Fitting a minibinder to a greasy face of an SCP2 domain protein

How do you hold on to a surface that offers plenty of grease and very little to hydrogen-bond? That is the problem posed by this site on the SCP2 sterol-binding domain-containing protein from Streptomyces. Its helices present P89, P90, V91 and F93, then M104, L107, M108, I111 and P112, with T94 and Q115 among the few polar side chains. A binder must cover these uneven shapes with side chains of the right size, yet stay soluble and folded.

Target sequence: MSKIAYLSDEFFAQVEERGRELPHRGQPTLTAQYVVNQLPEGREEVHYFLEFDEGQIKRARRGDAEDAAFVITISYANSVKLQTGKLSPPVAFTTGKMRAKGNMGKLMGMIPLVQSKEYQALFAEMREITEF

The binder is a 77-residue helical minibinder. Its helix 3 lies at the centre of the contact: the binder's L43 and F47 sit among the target's prolines, F93 and I111, and N40 hydrogen-bonds to the target's Q115. From helix 1, L18 meets M108; from helix 2, T28 meets P112 and F32 meets I111 and Q115.

Starting binder sequence: DEEEKEIKEKLKPIGNELKKNFGIDPSTVEQFLKAKDIDNIMLYLVFAISIFEENGKKKLAKEAKKLLKKLKKIKEQ

Predicted starting complex, target first:
């Protein structure tokens, strides 16, 4: 009925549920940390992580992971542009709007997953059910 | 086509080093090249440059930066 709020607990629950239906790919298996800052109305920055298991998202949780392979940092406004298709990851990284620290080899290993039709469909589904 | 061949030749030593010393499979960037997916080749190069700089591969980092600039220019056309 109504859309779910971006970065809410319901949002992460949906990412987790849908992420478990991604196909088995053999790789990657890692944890990706995300930090969304500069939220409107003085809201605290949002930390969350995604646990990948052979290409599926096994867990999507608010907070900080203990053993993340890399950390992605992005502003709230730019994260909304990404989620709504107004900014692409290649453009975001090459213009400094999205930054990464950590194991860059493992981050590069994410590209085949992110480019897959199934992952792009998950992204599109999340966009359709989310209020930004 | 001639431009694609030049890009492929420049990507080869970058991909060989990433595979040899960092275990990164070049098949994904080869798919991007076939599809003429300039944006994702550029993303690949951004990450490759970071790896090369962190590991003292200055010549390869420089060559990857040159290719990145070339791709940015092609995209602007």
């Amino acid at each position: 009925m109504s859309k779910i709020a971006y970065l809410s607990d319901e949002f992460f629950a949906q990412v987790e549920e849908r992420g478990r239906e991604l196909p088995h790919r053999g790789q990657p298996t890692l944890t990706a940390q995300y930090v969304v800052n500069q939220l409107p109305e003085g809201r605290e920055e949002v930390h969350y992580f995604l646990e990948f298991d052979e290409g599926q998202i096994k867990r999507a949780r608010r907070g900080d992971a203990e053993d993340a392979a890399f950390v992605i940092t992005i502003s709230y406004a730019n994260s909304v542009k990404l989620q709504t298709g107004k900014l692409s990851p290649p453009v975001a990284f090459t213009t400094g709007k999205m930054r990464a620290k950590g194991n860059m080899g493992k981050l590069m290993g994410m590209i085949p997953l992110v480019q897959s039709k199934e992952y792009q469909a998950l992204f599109a589904e999340m966009r359709e059910i989310t209020e930004f | 086509d001639e431009e694609e061949k030049e890009i492929k030749e420049k990507l080869k030593p970058i991909g060989n080093e990433l595979k040899k010393n960092f275990g990164i499979d070049p098949s994904t960037v080869e798919q991007f090249l076939k599809a003429k997916d300039i944006d994702n080749i550029m993303l690949y190069l951004v990450f490759a440059i970071s790896i090369f700089e962190e590991n003292g591969k200055k010549k390869l980092a420089k060559e990857a930066k040159k290719l990145l600039k070339k791709l940015k220019k092609i995209k602007e056309q």

Nothing here was measured at the bench: the structures, and every verdict on binding, are computed predictions. Each design alters the incumbent, the best binder so far, and replaces it only if predicted to bind better.

Begin with two swaps made together, T28I in helix 2 and N40W in helix 3. Is binding to the target worse or better with them? Better, by prediction, so both are carried forward. N40 had its hydrogen bond to the target's Q115; W40 gives that up and lies against P89, P90, I111, V114 and Q115. I28 loses T28's contact with P112 and only grazes I111. The likely reason is that a broad aromatic ring suits this proline-rich patch better than a small amide, though the pair was not separated.

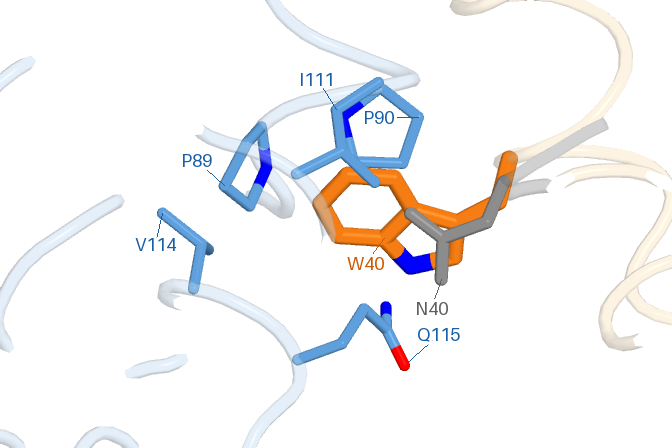
N40W close-up, with the old side chain in gray, the new one in orange and the target's P89, P90, I111, V114 and Q115 in blue. Only one of the repeated predictions is pictured each time, with dashes for its possible hydrogen bonds; the discussion ignores those that don't recur across predictions.

Next, W40Y and F47L, both in helix 3. Could you tell me whether this pair tends to improve or spoil binding to the target? It seems to do neither: predicted binding is about the same, and the incumbent stays. Y40 still meets P90, I111 and Q115 but loses P89 and V114. L47 keeps L107 and M108 while giving up F93, M104 and I111. Perhaps the smaller side chains still cover enough grease, helped by L43, which regains I111.

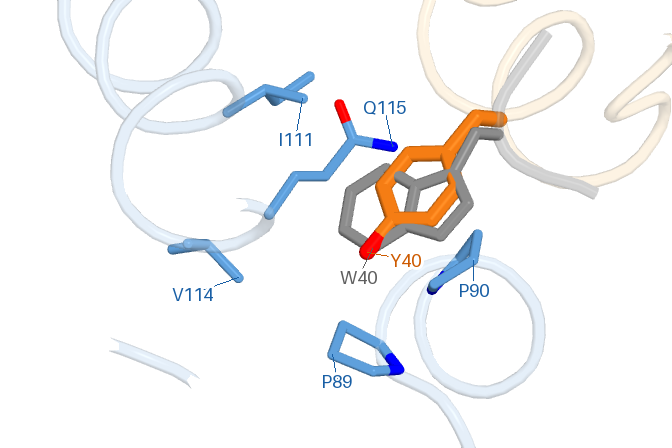
W40Y close-up, with the target's P89, P90, I111, V114 and Q115.

Now F47L returns with a different partner, I51Y, one turn further along helix 3. What's the verdict? Unfavourable, with far weaker predicted binding, so the incumbent stays. L47 again keeps only L107 and M108. I51 had rested on the target's M104, and Y51 hardly reaches it. F47L did no such harm beside W40Y, so suspicion falls on tyrosine, perhaps too bulky and polar here, but I51Y was never tried alone.

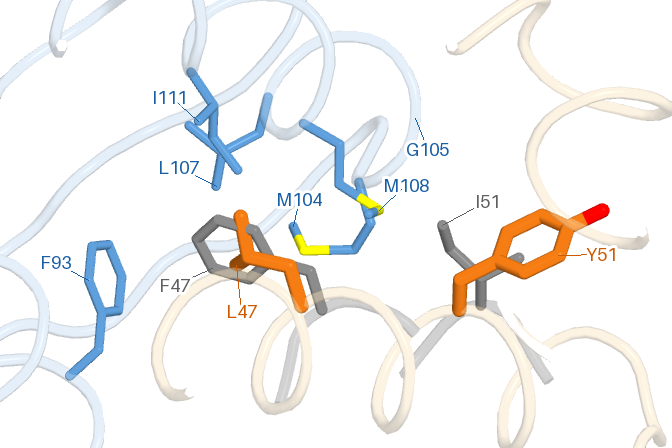
F47L and I51Y close-up, with the target's F93, M104, G105, L107, M108 and I111.

Turn to helix 2, where I28T and F32L come together. Is binding to the target worse or better with them? Neither; it is predicted to be about the same, and the incumbent stays. T28 gains firm contact with I111 and P112, where I28 had only a light touch. L32, smaller than the phenylalanine it replaces, loosens its hold on I111 and Q115. One plausible reading is that the gain and the loss offset each other.

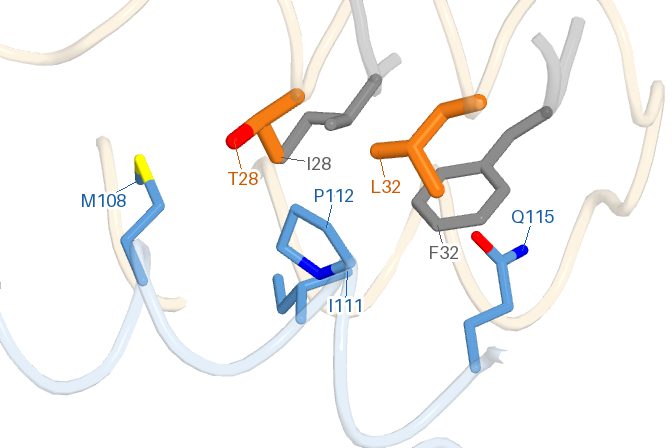
I28T and F32L close-up, with the target's M108, I111, P112 and Q115.

Here is a single swap at the edge, K72L in helix 4. Does it tend to improve or spoil binding to the target? It tends to spoil it, the model predicts, and the incumbent stays. K72 had only brushed the target's T94, and L72 does not reach the target steadily at all. Leucine is shorter and uncharged, which may account for the lost touch, but so faint a contact hardly explains the whole drop.

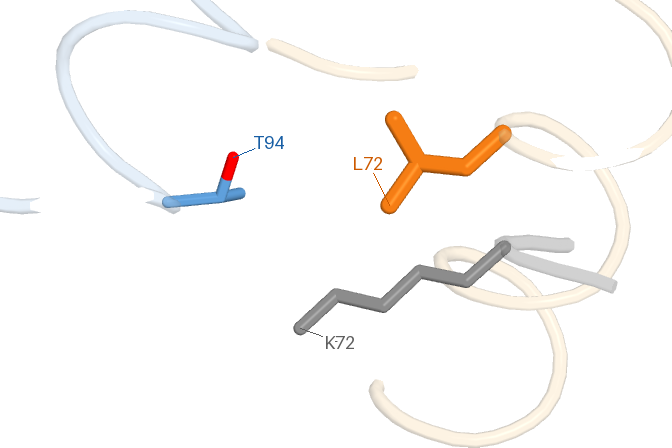
K72L close-up, with the target's T94.

Another single swap, V46M in helix 3: what's the verdict? Favourable: predicted binding improves, and M46 joins the incumbent. V46 had just grazed T94, while M46 settles against both F93 and T94. Nearby, the binder's D39 also picks up V91. The probable reason is reach, since methionine is longer than valine and still greasy, which suits F93.

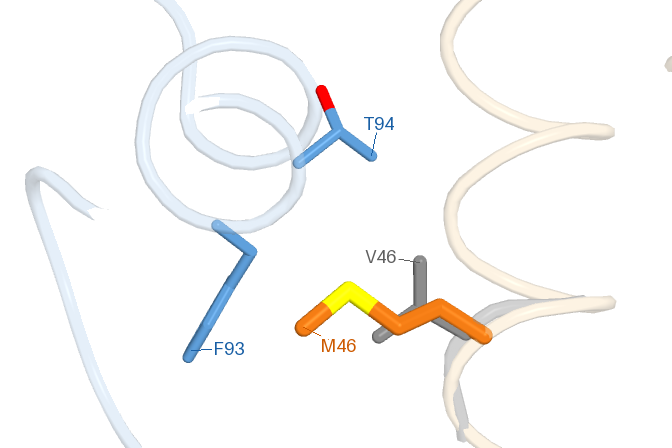
V46M close-up, with the target's F93 and T94.

What about L18I in helix 1 together with L43Q in helix 3? Is binding to the target worse or better? Far worse, by prediction, and the incumbent stays. I18 makes only a light touch on M108, where L18 had sat firmly. Q43 still meets P90 and F93, just as L43 did, and W40 loses V114. A polar amide is probably a poor neighbour for proline and phenylalanine even when it touches them, but the damage can't be divided between the two swaps.

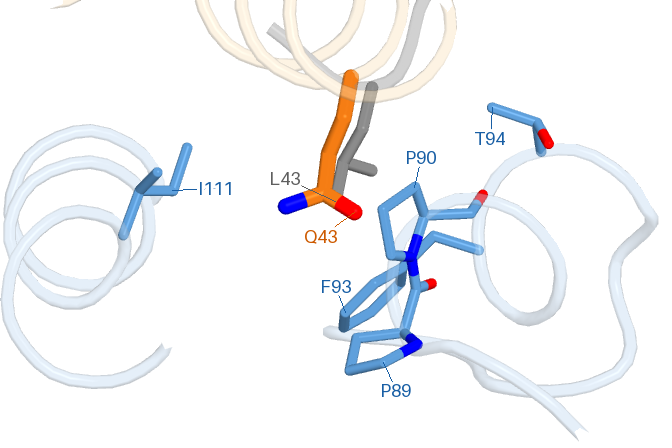
L43Q close-up, with the target's P89, P90, F93, T94 and I111.

Suppose position 43 gets a larger greasy side chain instead: L43F, alongside I28Q in helix 2. I'd like to know whether the pair tends to improve or spoil binding to the target. It tends to spoil it, and badly, according to the prediction; the incumbent stays. F43 keeps P90 and F93 and adds I111, while Q28 touches I111 and P112. Yet elsewhere L18 loses M108, F47 loses I111 and S50 loses M104. Perhaps the bulkier ring pushes neighbours out of place, though I28Q may share the blame.

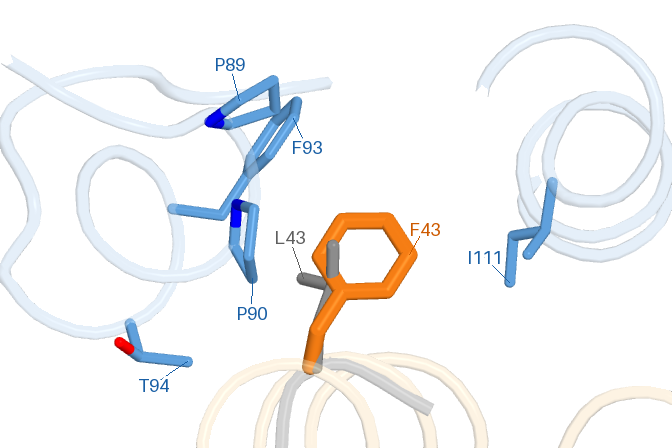
L43F close-up, with the target's P89, P90, F93, T94 and I111.

Back in helix 1, L18Y comes alone. What's the verdict? Unfavourable, with predicted binding far weaker, so L18 stays in the incumbent. The contact list gives little away: Y18 rests on the target's M108, as L18 did. Tyrosine is larger and carries a polar hydroxyl, so it may fit this greasy spot less comfortably, but the contacts alone don't explain so large a fall.

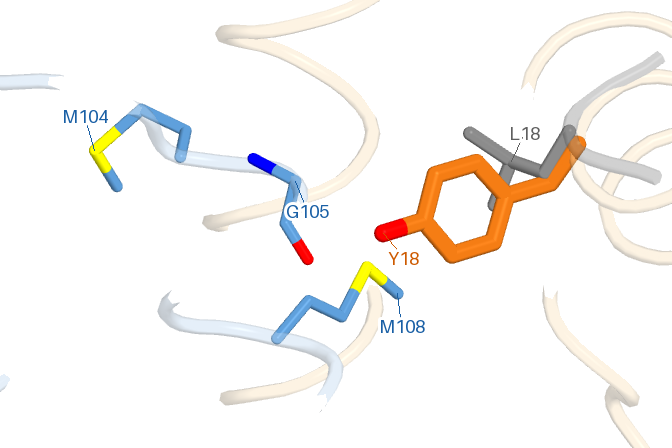
L18Y close-up, with the target's M104, G105 and M108.

F47L appears once more, now with L68F in helix 4. Is binding to the target worse or better with this pair? Better, the model predicts, and both swaps enter the incumbent. L47 keeps L107 and M108 but gives up F47's contacts with F93, M104 and I111. L68 had no steady contact with the target, whereas F68 lies against T94. The larger aromatic side chain may simply reach a part of the target that leucine could not, but the two swaps were not tested apart in this setting.

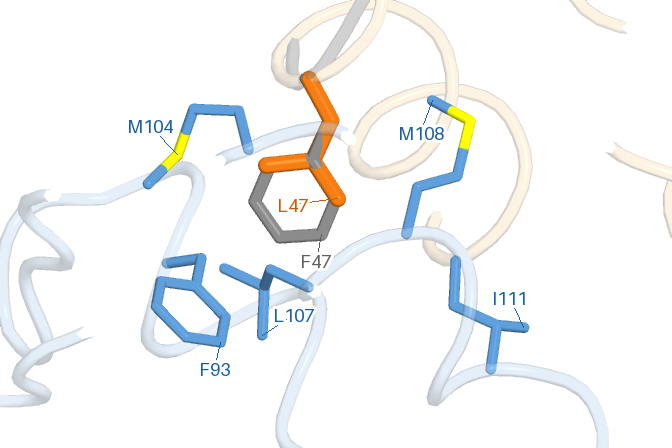
F47L close-up, with the target's F93, M104, L107, M108 and I111.

K57Q sits in the loop leading into helix 4. Does it tend to improve or spoil binding to the target? It seems to do neither: predicted binding is about the same, and the incumbent stays. Neither K57 nor Q57 has a steady contact with the target. The swap removes a positive charge, and that charge probably matters little at this distance from the interface.

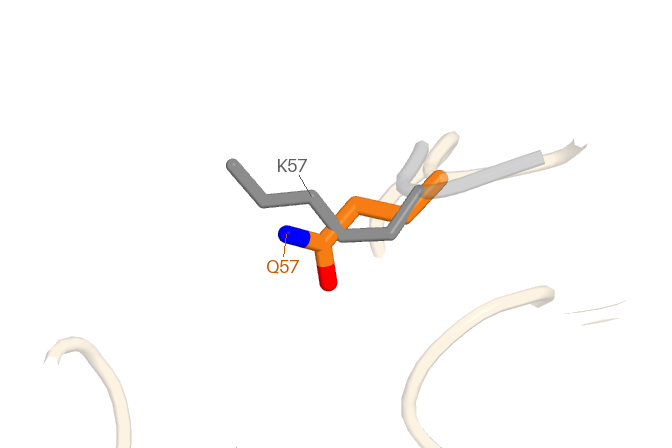
K57Q close-up, with no target residue near enough to be drawn.

Two familiar swaps now meet: I28T in helix 2 and W40Y in helix 3. What's the verdict? Unfavourable, with weaker predicted binding, so I28 and W40 stay. T28 finds P112, where I28 had lightly touched I111 and Q115. Y40 holds P90, I111 and Q115 but loses P89 and V114, while L43 gains I111. Each swap was tolerated earlier in other company, so a fair guess is that losing grease at both positions at once costs more than either loss did there.

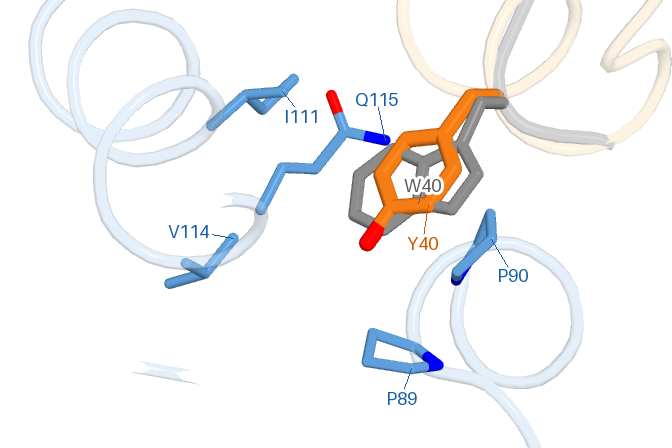
W40Y close-up, with the target's P89, P90, I111, V114 and Q115.

Helix 2 changes again with S27K and Q31W. Is binding to the target worse or better with them? Better, by prediction, and both are carried forward. Neither S27 nor K27 touches the target steadily. Q31 didn't either, but W31 covers I111, P112 and Q115. I28 gains M108 and G109, and I24 trades M108 for G105, while F32 loses Q115 and W40 loses P89. The wide, greasy ring of W31 is the likeliest source of the gain, though K27 came with it.

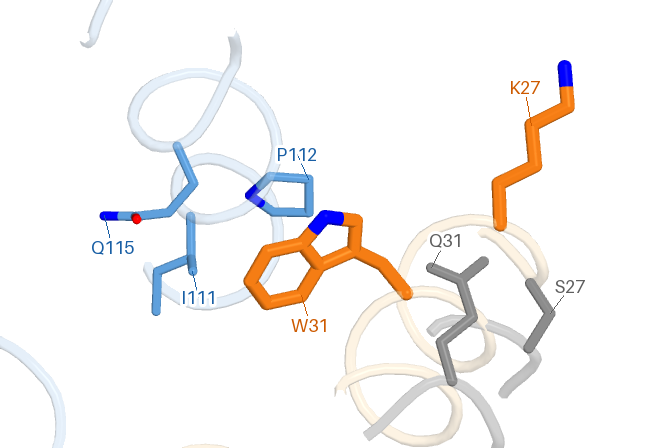
Q31W and S27K close-up, the old binder laid onto the new pose, with the target's I111, P112 and Q115.

S50R puts a long, charged side chain in helix 3. I'd be glad to know whether it tends to improve or spoil binding to the target. It tends to spoil it, the model predicts, and S50 stays. S50 had only skimmed M104; R50 sits against it and also hydrogen-bonds to the backbone of the target's A100. Meanwhile F32 loses M108 and I111, and L47 loses M104, although W40 gains V114 and L43 gains I111. Arginine's bulk may disturb the greasy contacts by more than its new bond repays.

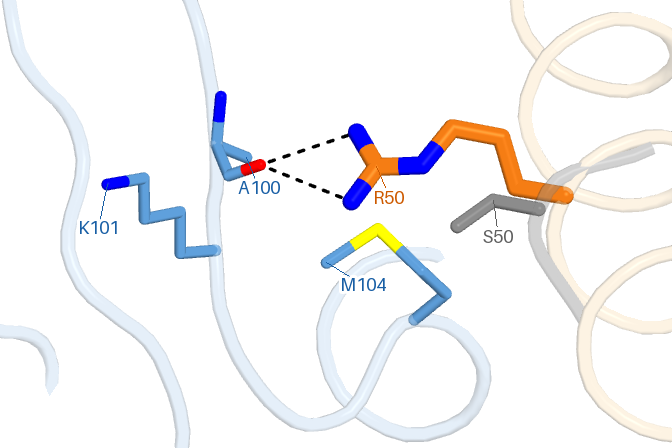
S50R close-up, with the target's A100, K101 and M104.

Two swaps away from the target come next, I14V in helix 1 and L60F in helix 4. What's the verdict? Unfavourable, with weaker predicted binding, and the incumbent stays. None of these side chains, old or new, meets the target steadily. Still, I28 loses P112 and F32 loses M108 and I111, while I24 gains M108 and W40 gains P89 and V114. Changing side-chain size at both places may shift the binder slightly, but the contacts can't confirm that.

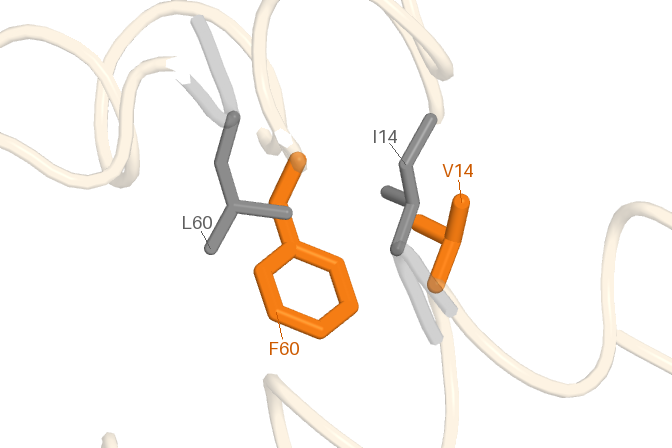
I14V and L60F close-up, with no target residue near enough to be drawn.

Finally, E4A and G15A, both in helix 1. Is binding to the target worse or better with them? Far worse, by prediction, and the incumbent stays. Again, neither position touches the target before or after. I24 gains M108, but F32 loses M108 and L47 loses M104. E4A removes a negative charge and G15A adds a little bulk, yet nothing in the contacts accounts for so large a drop, and the pair was not separated.

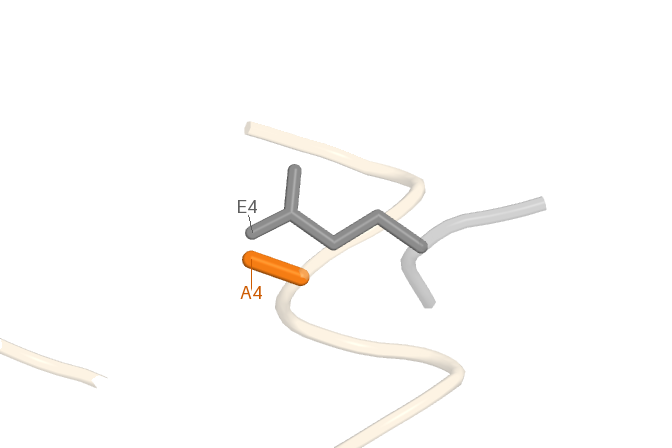
E4A close-up, with no target residue near enough to be drawn.

The overall best is therefore the incumbent carrying S27K, T28I, Q31W, N40W, V46M, F47L and L68F. It is predicted to bind far better than the starting binder.

Final binder sequence: DEEEKEIKEKLKPIGNELKKNFGIDPKIVEWFLKAKDIDWIMLYLMLAISIFEENGKKKLAKEAKKLFKKLKKIKEQ

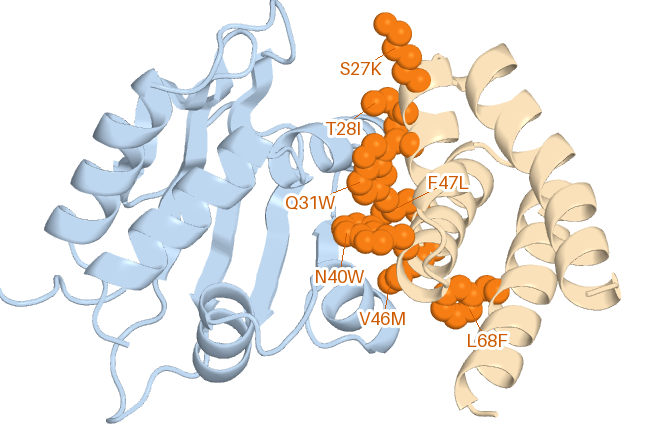
The whole final complex, target in pale blue and binder in pale orange, with the side chains that differ from the start as orange spheres.

What does this target want from a binder? The predictions favor broad, greasy cover from helices 2 and 3. At 40, tryptophan suits the patch around P90, I111 and Q115; tyrosine is sometimes tolerated. At 31, tryptophan appears to extend that cover over P112, though it arrived with K27. At 46, methionine is the clearest gain, reaching F93 and T94 in a swap tested alone.

Medium-sized greasy side chains look best at 18 and 43. Tyrosine at 18 is clearly disfavored, while glutamine and phenylalanine at 43 both failed in pairs, so the case there is less certain. Position 47 accepts leucine in some company, and phenylalanine at 68 may help by meeting T94. Isoleucine at 51 seems worth keeping against M104, and small serine at 50 is favored over arginine.

The main thing to avoid is trading greasy contact for polarity or bulk: even arginine's added hydrogen bond did not pay. Be wary, too, of positions that never touch the target, since some swaps there also weakened the predicted binding.